An exposed β-strand edge offers a binder backbone hydrogen bonds, but water competes for them, and here the edge lies among a mix of charged and nonpolar side chains that also have to be accommodated. The target was the 16S rRNA (guanine(966)-N(2))-methyltransferase RsmD from Bacillota, and the binder was a 72-residue miniprotein. Nothing here was measured; every structure and outcome was computed.

Target sequence: MRVISGDLKGRNIKGFTLEGTRPTMDRVKESMFSSIQTIIPDSIFLDLFAGSGSIGIEAISNGASKTYFVDNNKLAIQTIRENIETFNIKNKSEIIKMDYNDALKCFYNNNITFDVIFIDPPYAMHVINEILDKISNFKLLNNDGIVICEVDTNYLDEKVGDLSIYKSKKYGSSYLYFYKK

Starting binder: DLVDEIMEKFEGLSEEEAKELLKELKEEAEEKGEDITFAFLRYYDEDDDDTEVGYAVRNGNEITLIYRRKRR

Computed backbone of the complex, before any changes:
């Protein structure tokens, strides 16, 4: 797995895949970051189901000032830690070992907000609408910010709270949905 | 490791006991000059009417939830 764009382009990301999870494909990652390249510089990025940290590291490579890597899995956290150390980006990285629900509540209670939020939950977790509702209610998204959902289904609500889909793309069996206020 | 050892100390504690243990751990960290910070999390879950209380530890750029209990 490689960084495909930005200052870290071409460097290797140590991979980690859990049973019941799917890594983001390179073509999906390329399309996503191409679509948001004007927003990423100096942004605060959230990788809510970080896994190996591939998406959050790509954000830093493209100029994000800080990425929050959330995962509840101990081995995923270890992989993220190793990758962050390899790339020498610890000062731009916050590693959050909590499940997604606790992390969202923590961000709310500590007044942490984001310019880009990426959501790619495990296959068995049908929680996207719940997460979007919390992002809206907790006001976790900055003005002009976006939420990106990677899912394997063609059904997400067009509007959740103050968030509305403005863009979607299909990649084989995967979909990207882009929400904004 | 260190965070795992801390988590074990919080297992089964009441909220009052957890608050006291948190206070002790904060004092020990300060006395030793350690870069470990303990935080109190209190939040309300609007979706299920519950109030939750939790504690987390920061060690460098990593934050781990070490205690959580619903208050009802």
């Amino acid at each position: 797995m490689r960084v495909i764009s930005g200052d870290l382009k071409g460097r290797n990301i140590k991979g980690f895949t859990l049973e019941g999870t799917r890594p983001t494909m390179d073509r999906v990652k390329e399309s996503m970051f191409s679509s948001i390249q004007t927003i990423i510089p100096d942004s605060i990025f959230l990788d809510l189901f970080a896994g190996s940290g591939s998406i959050g590291i790509e954000a830093i490579s493209n100029g994000a000032s800080k990425t929050y890597f959330v995962d509840n899995n101990k081995l995923a956290i270890q992989t993220i830690r190793e990758n962050i150390e390899t790339f020498n980006i610890k000062n731009k990285s916050e590693i959050i070992k909590m499940d997604y629900n606790d992390a969202l509540k923590c961000f709310y209670n500590n007044n942490i907000t984001f310019d880009v939020i990426f959501i790619d939950p495990p296959y068995a977790m049908h929680v996207i609408n719940e997460i979007l509702d919390k992002i809206s209610n907790f006001k976790l998204l900055n003005n002009d910010g976006i939420v990106i959902c990677e899912v394997d289904t063609n059904y997400l609500d067009e509007k959740v709270g103050d968030l509305s889909i403005y863009k979607s793309k299909k990649y084989g069996s995967s979909y990207l949905y882009f929400y904004k206020k | 490791d260190l965070v795992d050892e801390i988590m074990e100390k919080f297992e089964g504690l009441s909220e009052e006991e957890a608050k006291e243990l948190l206070k002790e751990l904060k004092e020990e960290a300060e006395e030793k000059g350690e870069d470990i910070t303990f935080a109190f999390l209190r939040y309300y879950d609007e979706d299920d009417d519950d109030t939750e209380v939790g504690y987390a530890v920061r060690n460098g750029n990593e934050i781990t939830l070490i205690y959580r209990r619903k208050r009802r």

In the starting model, the binder's third strand paired with the target's backbone at Ile95 and Lys97, while its first strand lay against the target helix bearing Lys105 and Cys106. Each step mutated the best design so far, which I call the template.

Step 1 was Asn61→Ser, in the loop before strand 3. The asparagine rested against target Lys90 and hydrogen-bonded to the backbone of Ser93 and Ile95. Carrying serine, the design was probably a far weaker binder than the template. No reliable bound structure emerged. Serine may have been too short to replace the contacts that led into the strand pairing.

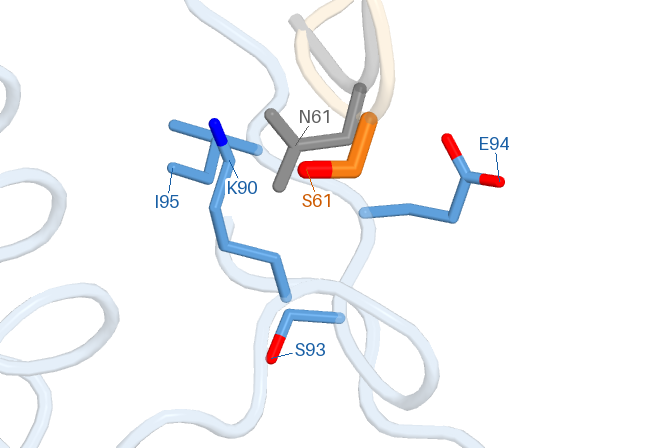
Asn61→Ser near target Lys90, Ser93 and Ile95, with the old side chain gray, the new one orange and target residues blue. In every panel, a dashed line is a polar contact in that particular model; a bond that most other predictions lack is treated as absent in the text.

Step 2 was Ile63→Leu, in strand 3, where isoleucine made backbone hydrogen bonds with target Ile95 and Lys97 and touched Ile96. This mutation was expected to strengthen the complex, and the variant became the template. Leucine kept those contacts and also reached target Met98. Moving the side-chain branch one carbon outward probably let it cover more of this nonpolar patch.

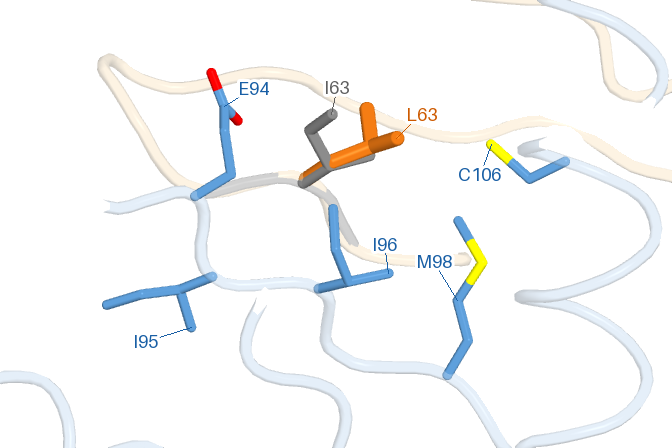
Ile63→Leu beside target Ile95, Ile96 and Met98.

Step 3, Tyr43→Phe, removed the hydroxyl from a strand 1 ring that leaned on target Lys105. With this change, predicted binding stayed about the same, and the template was kept. Phenylalanine touched target Asp102 as well as Lys105, while binder Arg68 came close to the like charge of that lysine. The hydroxyl apparently contributed little.

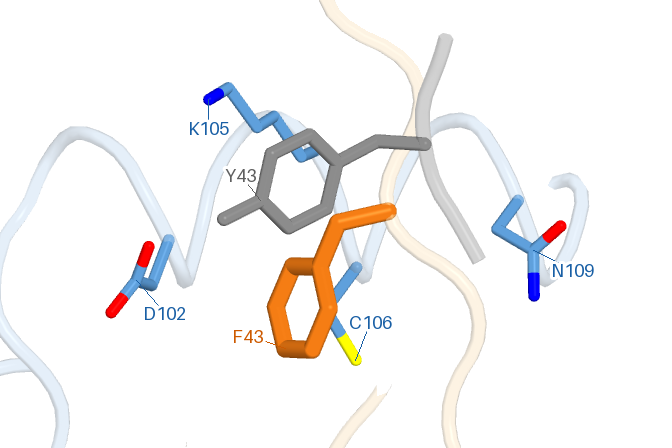
Tyr43→Phe with target Asp102, Lys105, Cys106 and Asn109.

Step 4 combined Asp4→Tyr in helix 1 with Leu41→Lys and Tyr43→Gln in strand 1. In the template, these residues respectively formed a salt bridge with target Lys74, touched Met98 and lay against Lys105. Carrying all three mutations, the binder was probably much weaker, and it could not be placed with confidence. Losing an ion pair, putting charge against methionine and removing a ring could each have hurt.

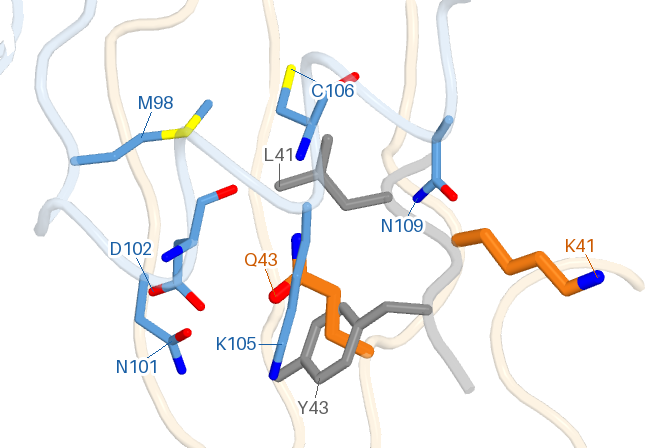
Tyr43→Gln and Leu41→Lys overlaid on the template's pose, near target Met98, Lys105 and Cys106.

Step 5 was Leu63→Lys, at the strand 3 position covering target Ile96 and Met98. The mutation was expected to weaken the complex severely. The model gave no dependable arrangement to inspect, but burying a charged amine against those hydrophobic side chains would likely have been costly.

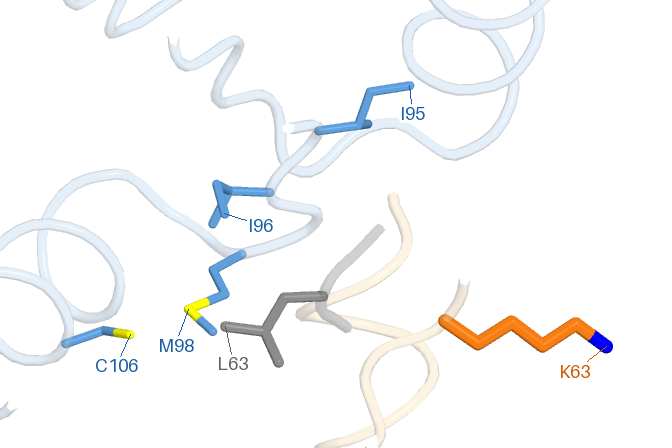
Leu63→Lys overlaid on the template's pose, near target Ile96 and Met98.

Step 6 paired Arg58→Gln in strand 2 with Arg68→Gly in strand 3. Arg58 had formed a salt bridge with target Glu94, and Arg68 with target Asp99 and Asp102. When both were replaced, predicted binding fell sharply, and the binder's position became uncertain. Lost charge pairing was a plausible cause, though glycine could also have loosened the strand, and neither mutation was tested alone.

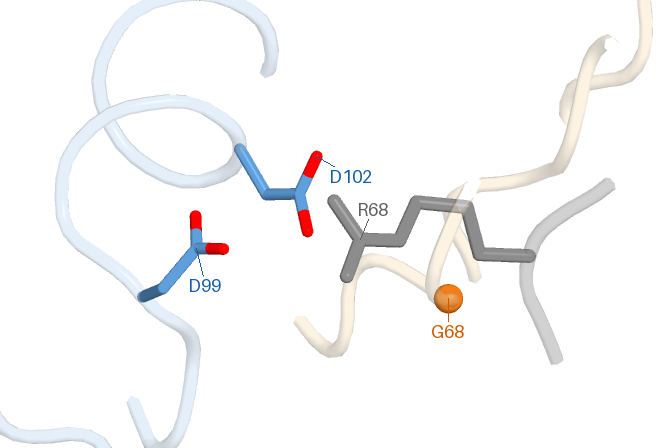
Arg68→Gly overlaid on the template's pose, with target Asp99 and Asp102.

Step 7 was Leu65→Val. This strand 3 leucine hydrogen-bonded through its backbone to target Lys97 and nestled against Met98 and Asp102. With valine there, the design was probably a far weaker binder, and no trustworthy complex was found. Valine generally suits strands, so its shorter reach was the likelier problem.

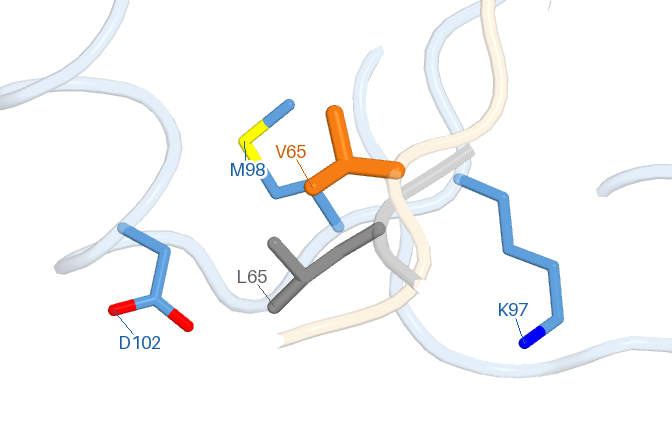
Leu65→Val beside target Lys97, Met98 and Asp102.

Step 8 changed a residue in each strand: Tyr44→Phe, Arg58→Phe and Leu63→Ala. Tyr44 had touched target Tyr108, Arg58 had paired with Glu94, and Leu63 had covered Ile96 and Met98. The set was expected to weaken the complex greatly, and it yielded no convincing bound model. Alanine would have left the nonpolar patch poorly covered and phenylalanine could not form the salt bridge, but their effects could not be separated.

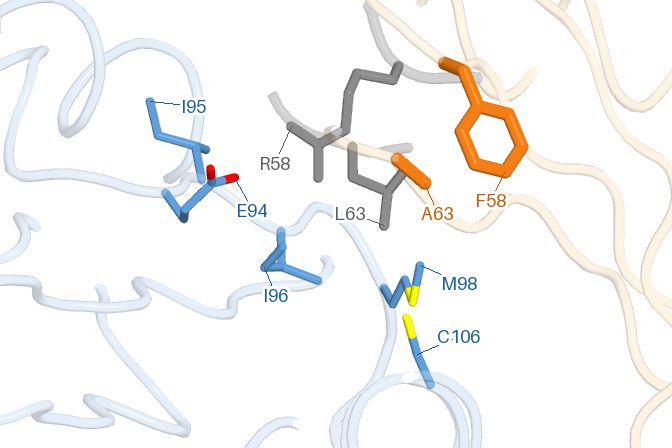
Leu63→Ala and Arg58→Phe overlaid on the template's pose, near target Glu94, Ile96 and Met98.

Step 9, Leu65→Phe, put a ring in place of the leucine lying against target Met98 and Asp102. With this swap, computed binding dropped steeply, leaving no clear docking geometry. Since the smaller valine had also fared badly, the position seemed to need leucine's particular size and shape more than hydrophobicity alone.

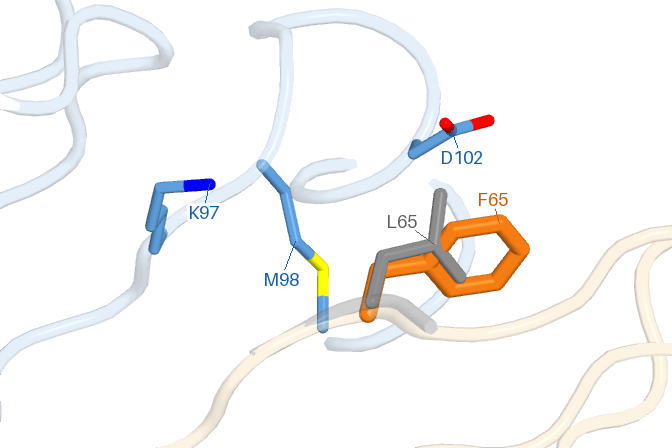
Leu65→Phe beside target Lys97, Met98 and Asp102.

Step 10 was Asn61→Val, at the loop residue that contacted target Lys90, Ser93 and Ile95. Carrying valine, the binder was probably far weaker than the template, and its placement was unreliable. Neither serine nor valine has asparagine's amide, which may have been needed for hydrogen bonding. Asparagine also adopts turn conformations that are harder for either replacement.

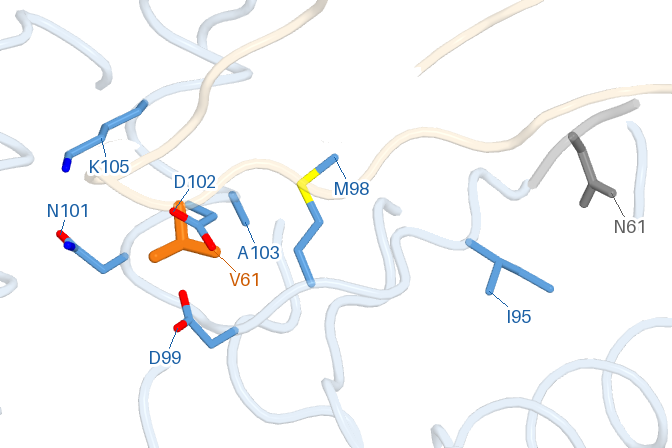
Asn61→Val overlaid on the template's pose, with target Ile95, Met98 and Asp102 among the residues drawn.

Step 11 joined Asp4→Glu, lengthening the helix 1 partner of target Lys74, with Leu65→Phe, at the contact with target Met98 and Asp102. The pair was expected to weaken the complex drastically, and no credible interface resulted. Phe65 had done as much alone, so it was probably sufficient here, and little could be learned about Glu4.

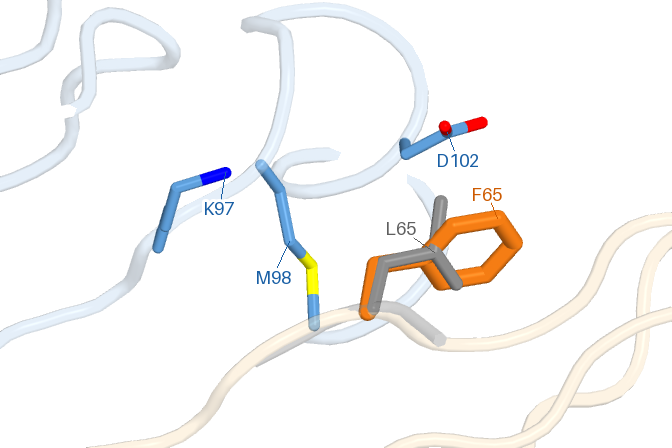
Leu65→Phe in the double mutant, near target Lys97, Met98 and Asp102.

Step 12 brought together Leu41→Phe, Leu63→Ile and Leu65→Pro. All three leucines had touched target Met98, and the latter two took part in the strand pairing. With these mutations, predicted binding went far down, and the bound arrangement was unresolved. Proline was a natural suspect because it lacks a backbone NH and distorts strands, but the variant also undid step 2 and added bulk at position 41.

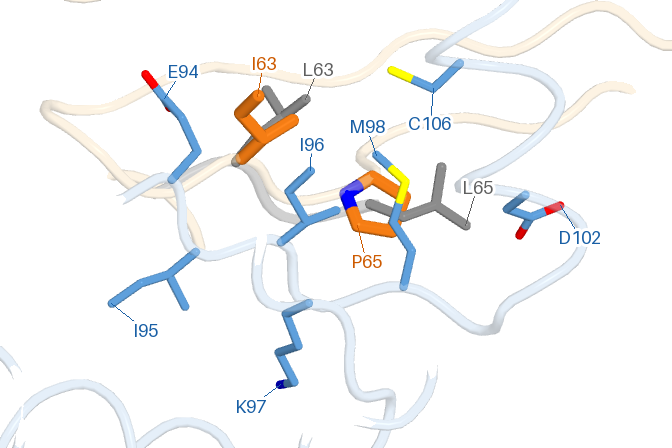
Leu63→Ile and Leu65→Pro along target Ile95, Ile96, Lys97 and Met98.

Step 13 was Thr64→Trp, at a strand 3 residue that rested on target Lys97. Carrying tryptophan, the design probably bound about as well as the template, which stayed in place. The ring reached target Lys74 and Ile77 as well as Lys97, and binder Asp1 gained a salt bridge with target Arg81. However, binder Leu63 lost contact with target Ile96, so the gains and the loss may have cancelled.

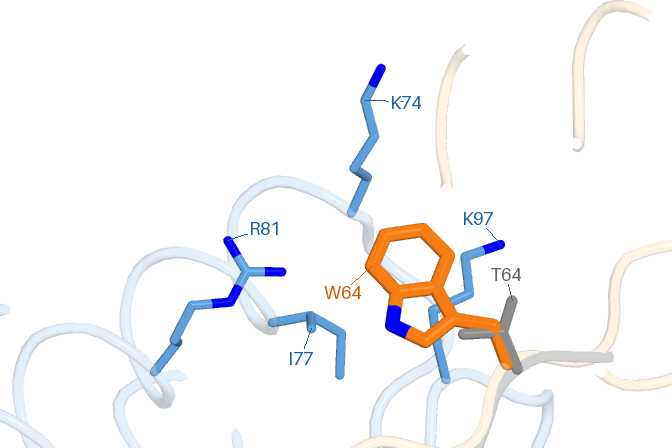
Thr64→Trp among target Lys74, Ile77, Arg81 and Lys97.

Step 14 combined Met7→Glu in helix 1 with Ala56→Met in strand 2. Met7 had only grazed target Lys97, and Ala56 had made no lasting contact. Together the mutations were expected to strengthen the complex, and both entered the template. Glu7 formed a salt bridge with target Lys97, Met56 settled against target Met98 and Cys106, and binder Leu41 picked up target Asp102. Either the charge pairing or the added nonpolar packing, or both, could have explained the gain.

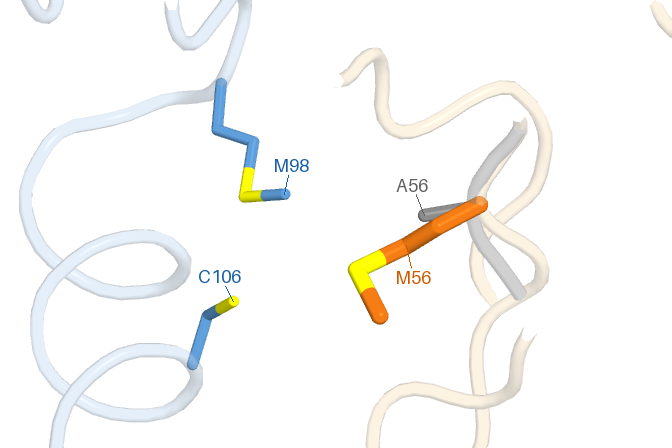
Ala56→Met next to target Met98 and Cys106.

Step 15 tried Tyr43→Phe with Asp49→Gly. The tyrosine lay against target Lys105, while Asp49 in strand 2 had no persistent target partner. With both changes made, modelled binding stayed roughly level, so neither was adopted. Phe43 touched target Phe138 along with Lys105, Gly49 remained out of steady contact, and binder Met56 lost target Cys106. One packing contact may simply have been traded for another.

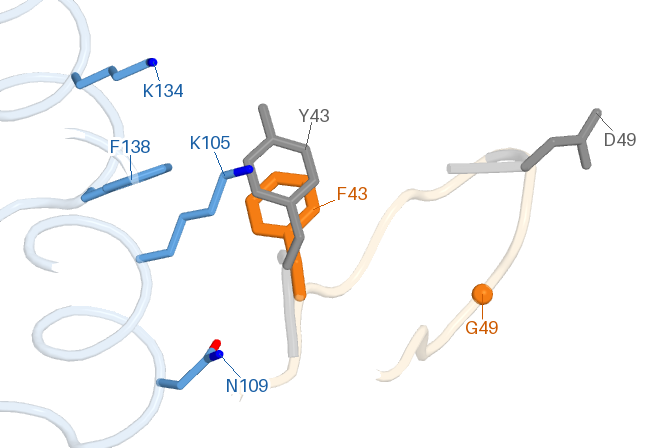
Tyr43→Phe and Asp49→Gly, with target Lys105, Asn109 and Phe138.

Step 16 paired Met56→Val with Thr64→Asp. The methionine had covered target Met98 and Cys106, and the threonine had touched target Lys97. Carrying this pair, the binder was probably much weaker than the template. Val56 only brushed Met98, Asp64 lay against Lys97 without forming a salt bridge, and binder Leu41 lost target Asp102. Lost reach at position 56 likely contributed, but earlier templates had managed with alanine there, so valine's branching or aspartate's poor fit to strands may also have mattered.

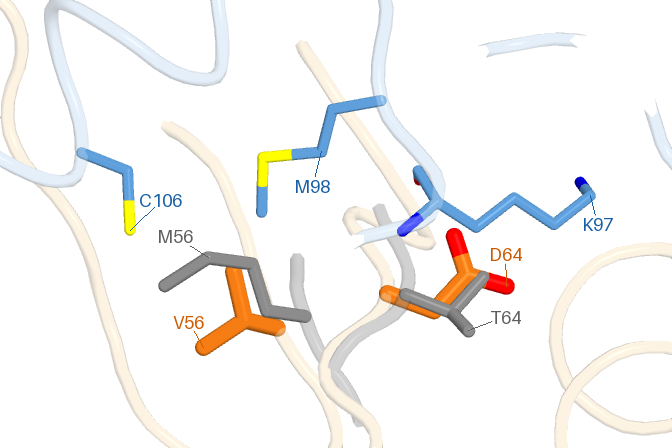
Met56→Val and Thr64→Asp near target Lys97, Met98 and Cys106.

Step 17 combined Tyr43→Phe, Asp49→Gly and Gly54→Met. Tyr43 leaned on target Lys105, and neither strand 2 residue touched the target consistently. This set was expected to strengthen the complex, and all three mutations were kept. Met54 lay against target Asp102, and Phe43 contacted target Lys105, Tyr108 and Phe138. Binder Leu41 exchanged target Asp102 for Asn109, while binder Arg42 lost its backbone hydrogen bond to Asn109. Only Met54 distinguished this variant from step 15, so it made the difference in this background, perhaps by filling a gap or by steadying the strand better than glycine.

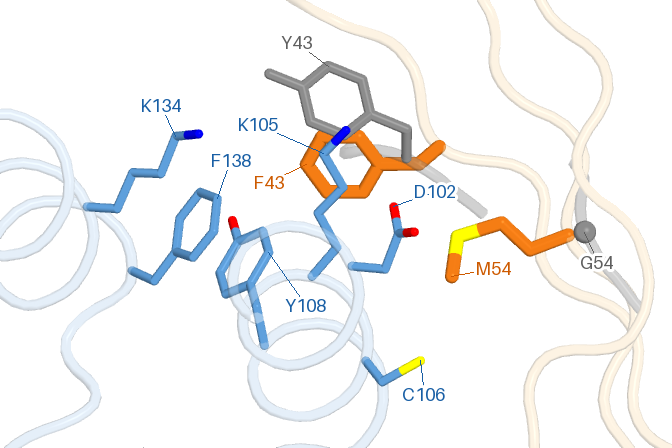
Tyr43→Phe and Gly54→Met with target Asp102, Lys105, Tyr108 and Phe138.

That variant was the best overall, and it was predicted to bind far better than the starting design, with a confidently modelled interface. It carried Met7→Glu, Tyr43→Phe, Asp49→Gly, Gly54→Met, Ala56→Met and Ile63→Leu.

Final binder: DLVDEIEEKFEGLSEEEAKELLKELKEEAEEKGEDITFAFLRFYDEDDGDTEVMYMVRNGNELTLIYRRKRR

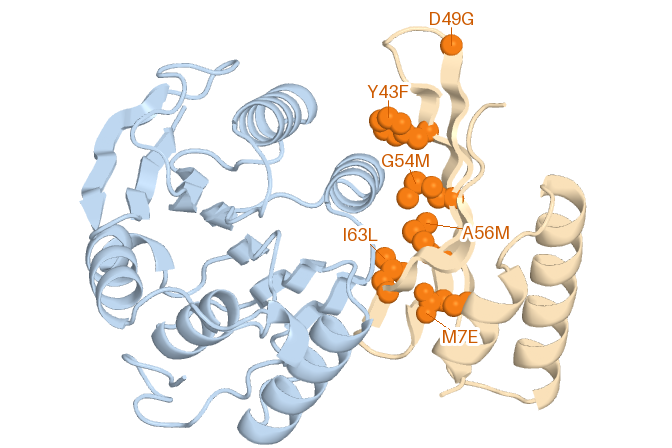
The whole final complex, with the target pale blue, the binder pale orange and side chains that differ from the start as orange spheres.

For this target, the predictions favored a binder strand paired with the target backbone at Ile95 and Lys97, entered through Asn61 and bearing leucine at positions 63 and 65. Beside it, they favored long, flexible nonpolar side chains: Met54 against target Asp102 and, though never tested alone, Met56 over target Met98 and Cys106. Binder Leu41 and an aromatic residue at 43, either tyrosine or phenylalanine, covered the neighboring helix.

Around that core, the best model matched charges. Binder Asp4, Glu7, Glu52 and Glu62 met target Lys74, Lys97, Lys105 and Arg81, respectively, and binder Arg58 and Arg68 met target Glu94 and Asp102, although no step isolated any of these pairs. Position 64 tolerated tryptophan without benefit. The predictions argued most directly against serine or valine at 61, lysine at 63, and valine or phenylalanine at 65. From combined mutations, they also disfavored removing both arginines, shortening the side chains at 56 or 63, and putting proline, glycine or aspartate into the pairing strand.